Biochemist: What is the target, and where does the binder sit?

Structural biologist: It is a Uma2 family endonuclease from Bacteroidota, possibly just one domain. A 94-residue minibinder is modelled against its N-terminal loop, the following helix and a nearby strand. All the structures and changes in binding here are computed, and none is confirmed by measurement.

Biochemist: The target sequence is: MKNISRILSPPRTAMEVFNLLPEGTLSEVVDNILYMSPAASHEHQRISRILLTQMHIFIEKKKLGEVFNAPLDVLLDKENAFQPDIIFISKENKGKLIPGGGFEGVPDLVIEILSSFNKNHDLVKKKKVYEQVGVKEYWVIDPVTRKARGFTLDNNAFQSLSVIIGKVKSNLLRKTFNF

The starting binder, our first incumbent, is: MKKTFKGFVSLVAPDEDGDPGAYRVYVLEDADITVDDDEIVAESADQTVRASNEDLVMAVAQVQTDEGPQTLTLFERDPNGEATRYLDFEIPEE

The predicted pose of the binder on its target:
């Protein structure tokens, strides 16, 4: 646990608070609003694990880059720090892995798995941020219905892909992952 | 036990108009700050913010002293959700 002497002045913004929170805190900053959430359900964790395992094996075999799972801070810009459930960072990505920390930059692919806590409204706001910063492919999964909704960036705007049950059919990776 | 003092304070507490899990950073300058076992109340010219220990994520004040501003951490929550309250402080002399 960090010593309270780290707080040299009262924080004024959500991002400043986020940077003061202890490592491992389940929190995000979305358009300068701080969000804190409970731990994920076992259904959420199962889907994340199943997808992450397949993606890791595929991406490693093809030497395409690296995948990470939450919690990991992804610093998208000065007002947005997310903890996406799964990200893919290509070897061509211009972002920076911070030693001992998270990722500063824009992941190439992001997967978010819904929870009752952060349902449609929060993920609509995050979708807009992902689009604005240039995430190439974005997937939203409902763990109850197992519906997966994908978006691919085309001309700076997300275009919807087909809704698929139990699958992430990634255009970017040219691979289908089952869950 | 209740302590009252004047200063600048930031309170991180639920956004009353926001989504579940949304927290606002309430920034109050020249506030009257009251801290007791159950809550923190901060009142400035333009707002009053009351936050219980159950709602707080962080509370940090700054008071003026003869040696300049001094920062007091009043409340913080660790990553396991356990709260630490800092009531053993003396209000620095101006």
């Amino acid at each position: 646990m960090k010593n309270i002497s780290r707080i040299l002045s009262p924080p004024r913004t959500a991002m400043e608070v986020f940077n003061l929170l202890p490592e491992g805190t389940l929190s995000e900053v979305v358009d300068n609003i701080l969000y804190m959430s409970p731990a994920a359900s076992h259904e959420h964790q199962r889907i994340s694990r199943i997808l992450l395992t397949q993606m890791h094996i595929f991406i490693e075999k093809k030497k395409l880059g690296e995948v990470f799972n939450a919690p990991l801070d992804v610093l998208l810009d000065k007002e947005n720090a997310f903890q996406p459930d799964i990200i893919f960072i290509s070897k061509e990505n211009k972002g920076k892995l911070i030693p001992g920390g998270g990722f500063e930059g824009v992941p190439d692919l992001v997967i978010e798995i819904l929870s009752s806590f952060n349902k449609n409204h929060d993920l609509v706001k995050k979708k807009k941020v992902y689009e604005q910063v240039g995430v190439k492919e974005y997937w939203v999964i409902d763990p109850v219905t197992r519906k997966a909704r994908g978006f691919t960036l085309d001309n700076n705007a997300f275009q919807s892909l087909s809704v698929i049950i139990g699958k992430v059919k990634s255009n970017l990776l040219r691979k289908t992952f089952n869950f | 036990m209740k302590k009252t003092f004047k200063g600048f304070v930031s309170l991180v507490a639920p956004d009353e108009d926001g989504d579940p899990g949304a927290y606002r950073v309430y920034v109050l300058e020249d506030a009257d700050i009251t801290v007791d076992d159950d809550e923190i109340v901060a009142e400035s010219a333009d707002q009053t913010v009351r936050a219980s220990n159950e709602d707080l994520v962080m509370a940090v004040a700054q008071v003026q002293t003869d040696e300049g501003p001094q920062t007091l951490t009043l409340f913080e929550r660790d990553p396991n959700g356990e709260a630490t309250r800092y009531l053993d402080f003396e209000i620095p002399e101006e």

What does F8L/E29R/A61V/Q62E do to binding?

Structural biologist: It leaves predicted binding about unchanged, so the incumbent stays. Binder Phe8 lies against target Pro10 and Arg12, while leucine reaches only the proline. E29R turns a salt bridge with target Arg12 into a meeting of like charges, and the other mutations keep their contacts. Those interactions with the arginine appear dispensable here.

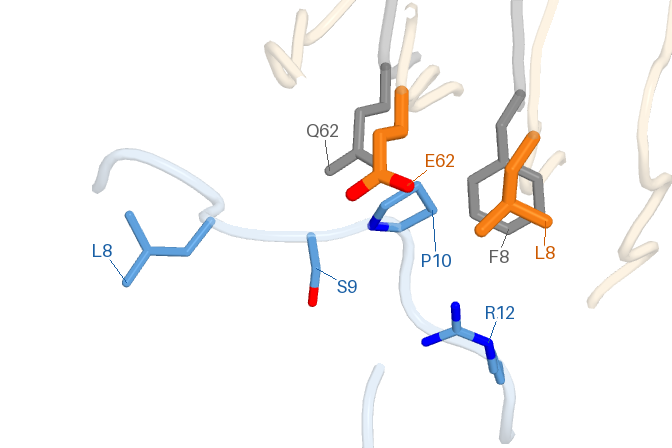
F8L and Q62E near target Pro10 and Arg12, with old side chains gray, new ones orange and target residues blue. Each close-up shows one of several predicted models, with close polar atoms joined by dashes; the description keeps to bonds found in a majority of the models.

Biochemist: Is F8Y/V12L/E29Q/V57I beneficial, detrimental or neutral?

Structural biologist: Neutral in the prediction, and it is not kept. Binder positions 8 and 29 let go of target Arg12, and position 57 leaves target Met36. Binder Leu12 still rests on Val17 in the target helix, as valine does.

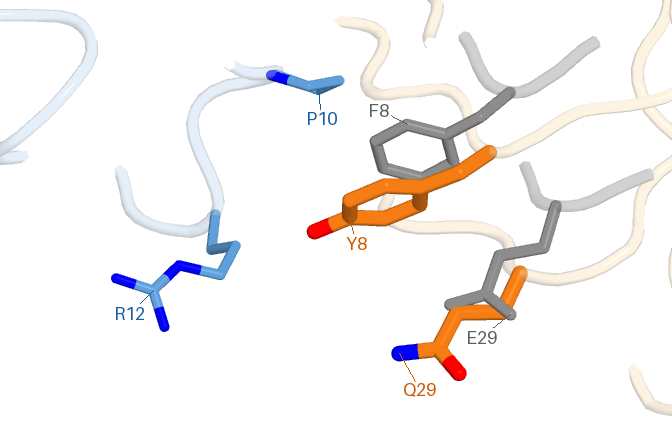
F8Y and E29Q with target Pro10 and Arg12.

Biochemist: Does G21N/Q47E make the binder less effective?

Structural biologist: No, it is predicted to be about equally effective, so the incumbent stands. Binder loop position 21 hydrogen-bonds to target Met36 backbone to backbone, which asparagine can do as well as glycine. Binder position 47 has no stable contact either way.

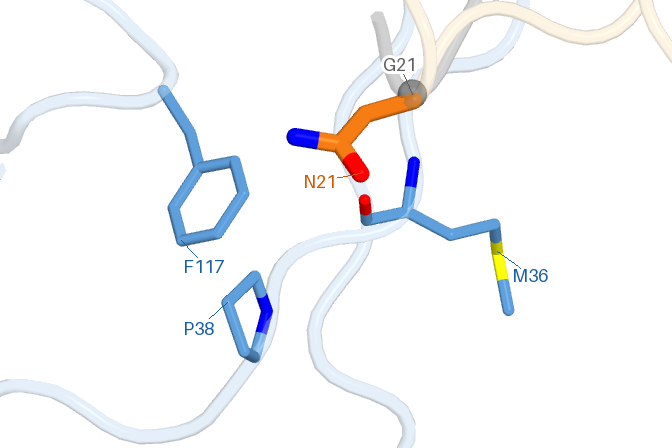
G21N with target Met36, Pro38 and Phe117.

Biochemist: Does D19R/T71D weaken or strengthen binding?

Structural biologist: Neither; computed binding is steady, and the variant is set aside. Reversing the charge at binder position 19 trades a salt bridge to target Lys125 for one to Asp122, with a like charge nearby in both cases. Binder Asp71 hydrogen-bonds to target Ser9 instead of the Leu8 backbone. Both look like even exchanges.

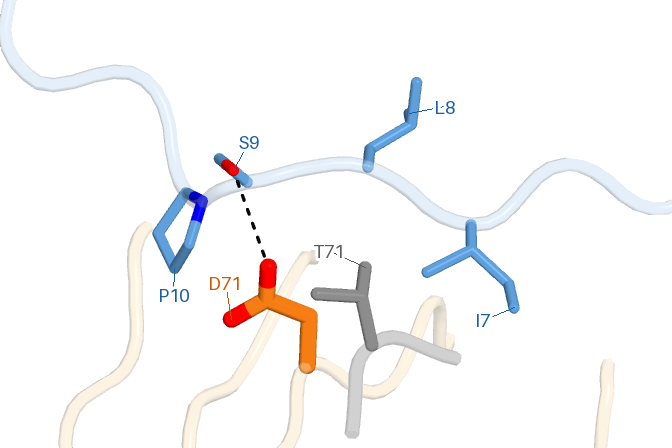
T71D with target Ile7, Leu8, Ser9 and Pro10.

Biochemist: How does V12I/T71E affect binding?

Structural biologist: Predicted binding is much the same, so neither mutation is kept. Binder Ile12 preserves the hydrophobic contact with target Val17. Binder Glu71 loses threonine's hydrogen bond to target Leu8 and only grazes that loop, suggesting the bond is not essential.

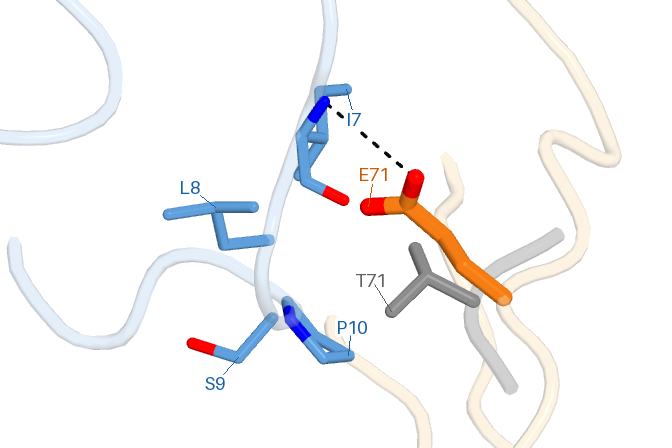
T71E beside target Ile7 through Pro10.

Biochemist: Which label fits V12R/G21D: beneficial, detrimental or neutral?

Structural biologist: Strongly detrimental by prediction, and it is discarded. No reliable bound arrangement emerges, so I can only infer why. Arginine puts a charge where binder Val12 meets the nonpolar target Val17, and aspartate adds another where binder Gly21 bonds to target Met36. Either could be responsible.

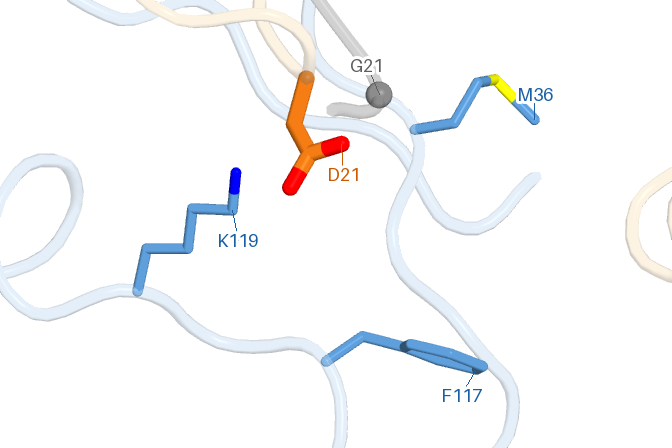
G21D with target Met36, Phe117 and Lys119.

Biochemist: Is the binder less effective with P20L/A22E/E29T/E76D?

Structural biologist: Yes, far less in the prediction, and the incumbent remains. Binder Ala22 simply rests on target Tyr35, whereas glutamate adds contact with target Ile33, hydrogen bonds to Tyr35 and His121, and a salt bridge to Lys125. Binder Leu20 settles against target Phe117. Binder position 76 loses a faint contact with target Ile7, and position 29 loses its salt bridge, a loss tolerated earlier. These contacts don't explain so large a drop.

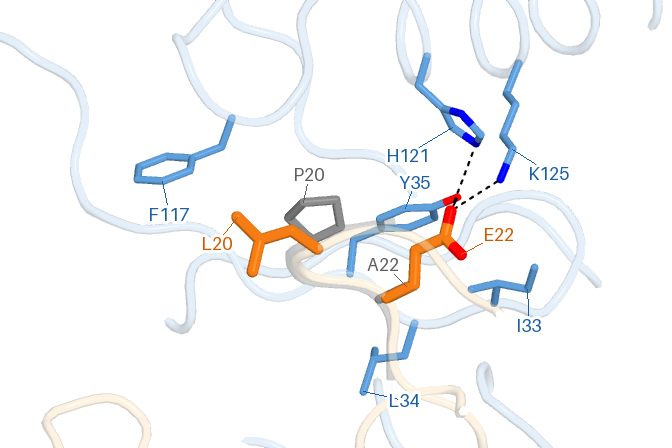
A22E and P20L with target Ile33, Tyr35, Phe117, His121 and Lys125.

Biochemist: Does A13K/G21N/Y23F/V27P strengthen or weaken binding?

Structural biologist: It strengthens predicted binding and becomes the incumbent, carrying all four mutations forward. Binder Phe23 keeps tyrosine's backbone hydrogen bond to target Leu34 and its packing against Leu34 and Met36; shedding the hydroxyl may suit that greasy patch. Binder Asn21 now leans on target Phe117 instead of bonding to Met36. Binder Pro27 has less contact with target Arg12 than valine does, and binder Lys13 has no stable partner. No mutation can take sole credit, and G21N also appears in an earlier neutral variant.

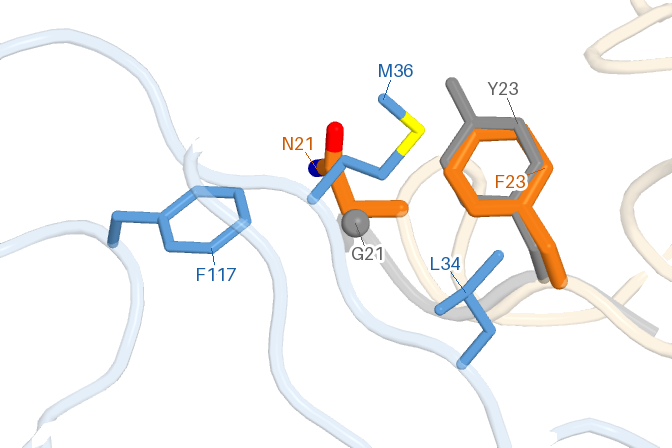
Y23F and G21N with target Leu34, Met36 and Phe117.

Biochemist: What is the effect of V12A/V25F/R77H/T84I?

Structural biologist: It severely impairs predicted binding and is dropped. The complex is too uncertain for new contacts to be read. Alanine at binder position 12 may be too short to cover target Val17, and phenylalanine may crowd the place where binder Val25 meets target Arg12 and Thr13. Binder positions 77 and 84 have little or no contact in the incumbent.

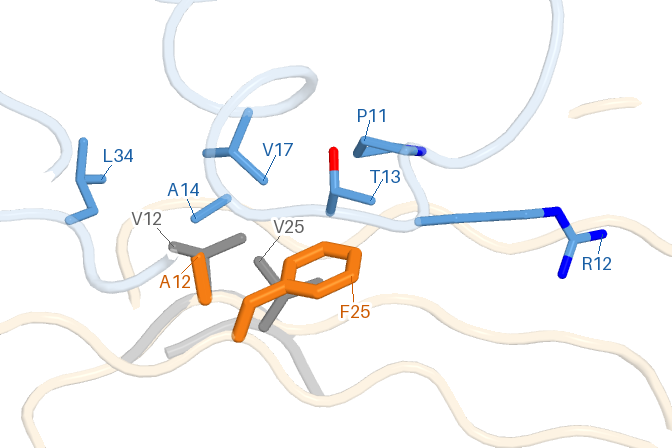
V25F and V12A with target Arg12, Thr13 and Val17.

Biochemist: Would you call F8L/A22L/F23L/T84Y beneficial, detrimental or neutral?

Structural biologist: Detrimental, as modelled, so it is not kept. Binder Leu8 loses target Arg12, binder Leu22 spreads from target Tyr35 onto Ile33, and binder Tyr84 finds no steady partner. Binder Leu23 keeps the ring's partners but may fill the space less well, and binder Val57 slips off target Met36. Since F8L appears in a neutral variant, I suspect binder positions 22 and 23.

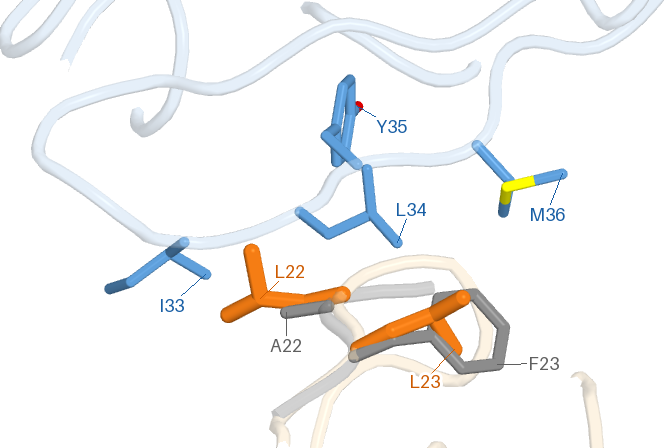
F23L and A22L with target Ile33 through Met36.

Biochemist: Does A22I/Q62M render the binder less effective?

Structural biologist: Yes, it is expected to bind less well, and the incumbent holds. Binder Ile22 reaches target His121 as well as Tyr35, and binder Met62 reaches target Ser9 as well as Pro10. Among other shifts, binder Ser10 loses its packing with target Pro10. Every variant enlarging binder Ala22 fares worse, hinting that a small residue suits this strand pairing, though that change is never isolated.

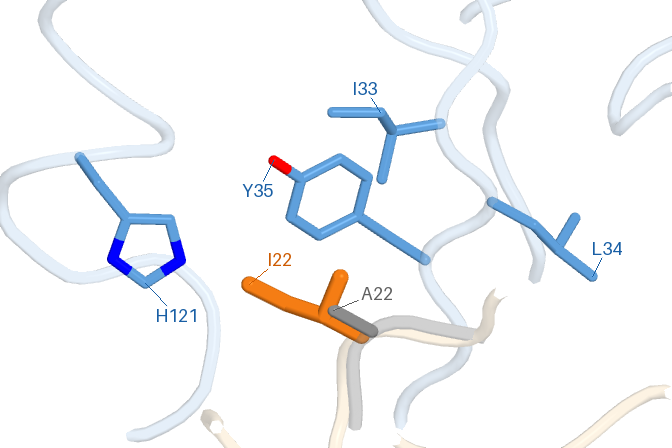
A22I with target Ile33, Tyr35 and His121.

Biochemist: Is binding weaker or stronger with V12Y/V25H/P27L/V60W?

Structural biologist: Far weaker, by prediction, so the variant is rejected. Binder Trp60 keeps valine's contacts with target Ile7, Pro10 and Pro11 and extends to Val17 and Leu20. Binder Tyr12 and His25 gain hydrogen bonds to the target backbone, and binder Leu27 lies against target Arg12. Yet binder Ser10, Val57 and Met58 each lose packing, so the added bulk may push neighbours off the target.

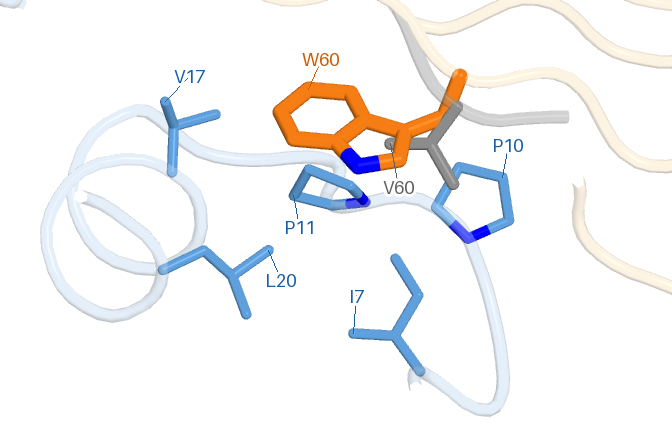
V60W with target Ile7, Pro10, Pro11, Val17 and Leu20.

Biochemist: What happens to binding with V12Y/N21E/V57I/Y86W?

Structural biologist: Predicted binding is greatly impaired, and nothing is carried forward. Without a trustworthy complex, the cause is uncertain. Tyrosine again replaces binder Val12 beside target Val17, and an acid again occupies binder position 21, near target Phe117. Both features recur from variants that fare badly, whereas V57I also appears in a neutral one and binder Tyr86 has no stable contact to lose.

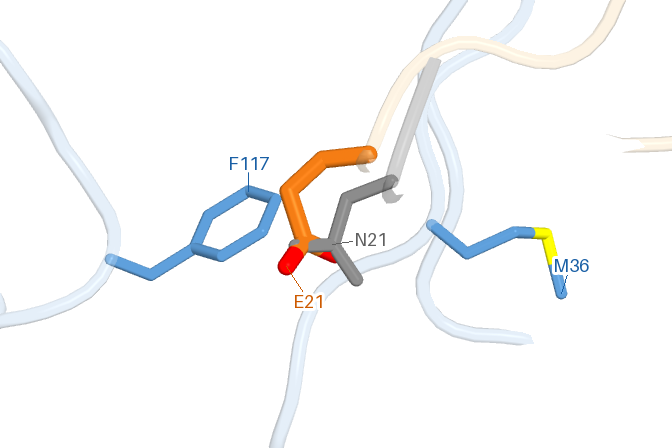
N21E with target Met36 and Phe117.

Biochemist: Does V57L/D66T count as beneficial, detrimental or neutral?

Structural biologist: Beneficial in the prediction, and it becomes the incumbent. Binder Val57 sits against target Met36, while leucine lightly brushes target Val17, Leu21 and Leu34. Binder Pro79 now meets target Thr25 and Met36, and binder Asn21 regains the backbone bond to that methionine, although binder Met58 leaves target Val17. Leucine may help the surfaces settle together. Binder position 66 has no steady contact before or after, but its contribution can't be excluded.

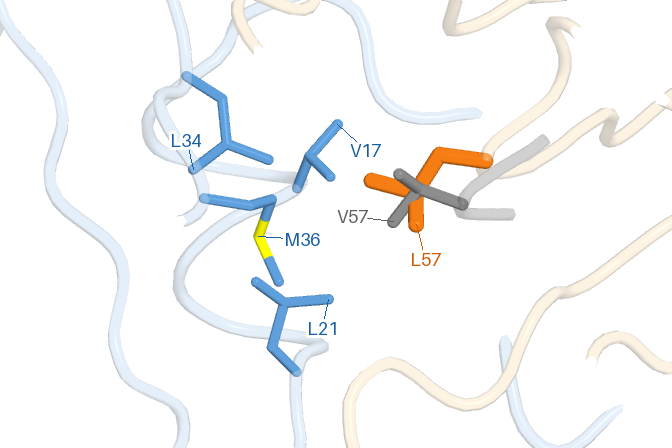
V57L with target Val17, Leu21, Leu34 and Met36.

Biochemist: Does N21E/R24M/L57I/A61Y leave the binder less effective?

Structural biologist: Yes, computed binding falls, and the incumbent stays. Binder Glu21 keeps target Phe117 but loses the backbone bond to Met36, and binder Met24 only skims target Ile33, where arginine packs. Binder Ile57 and Tyr61 make only glancing contacts, and the salt bridge from binder Glu76 to target Arg6 disappears. A looser hold on the target strand is one plausible cause.

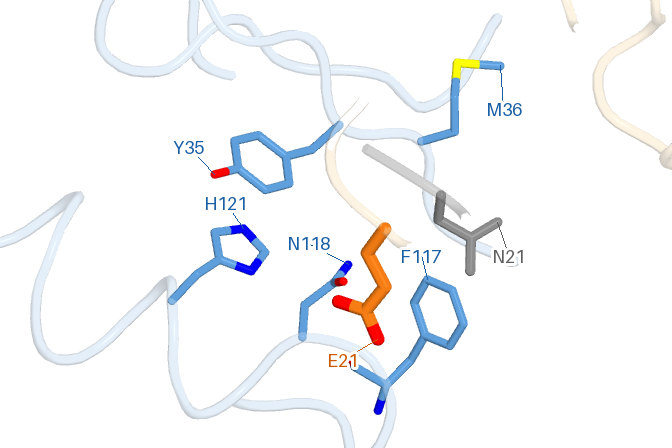
N21E with target Tyr35, Met36 and Phe117.

Biochemist: Which design is best overall?

Structural biologist: The one carrying A13K/G21N/Y23F/V27P/V57L/D66T, which is predicted to bind better than the start and has a confidently modelled interface.

Its sequence is: MKKTFKGFVSLVKPDEDGDPNAFRVYPLEDADITVDDDEIVAESADQTVRASNEDLLMAVAQVQTTEGPQTLTLFERDPNGEATRYLDFEIPEE

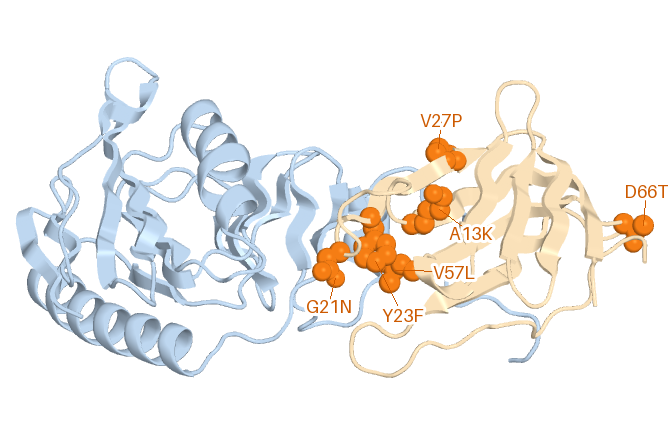
The final complex, with the target pale blue, the binder pale orange and side chains that differ from the start as orange spheres.

Biochemist: So what does this target want from a binder?

Structural biologist: The predictions favor backbone pairing supported by moderately sized hydrophobic side chains. Binder Asn21 and Phe23 bond to the backbone of target Met36 and Leu34. The better designs have an uncharged residue at binder position 21, alanine at 22 and an aromatic ring at 23.

Against the target helix, they favor valine, leucine or isoleucine at binder position 12, and the best design has Leu57 and Met58, with Pro79 nearby. Binder Ser10, Val25 and Val60 fit compactly against the target stretch around Pro10 and Pro11. The polar contacts of binder positions 19, 29 and 71 seem more negotiable.

The predictions argue against a charged, aromatic or very small residue at binder position 12, an acid at 21, and extra bulk at 22, 25 or 60, even when it adds contacts. Because the mutations come in groups, each of these preferences remains an inference.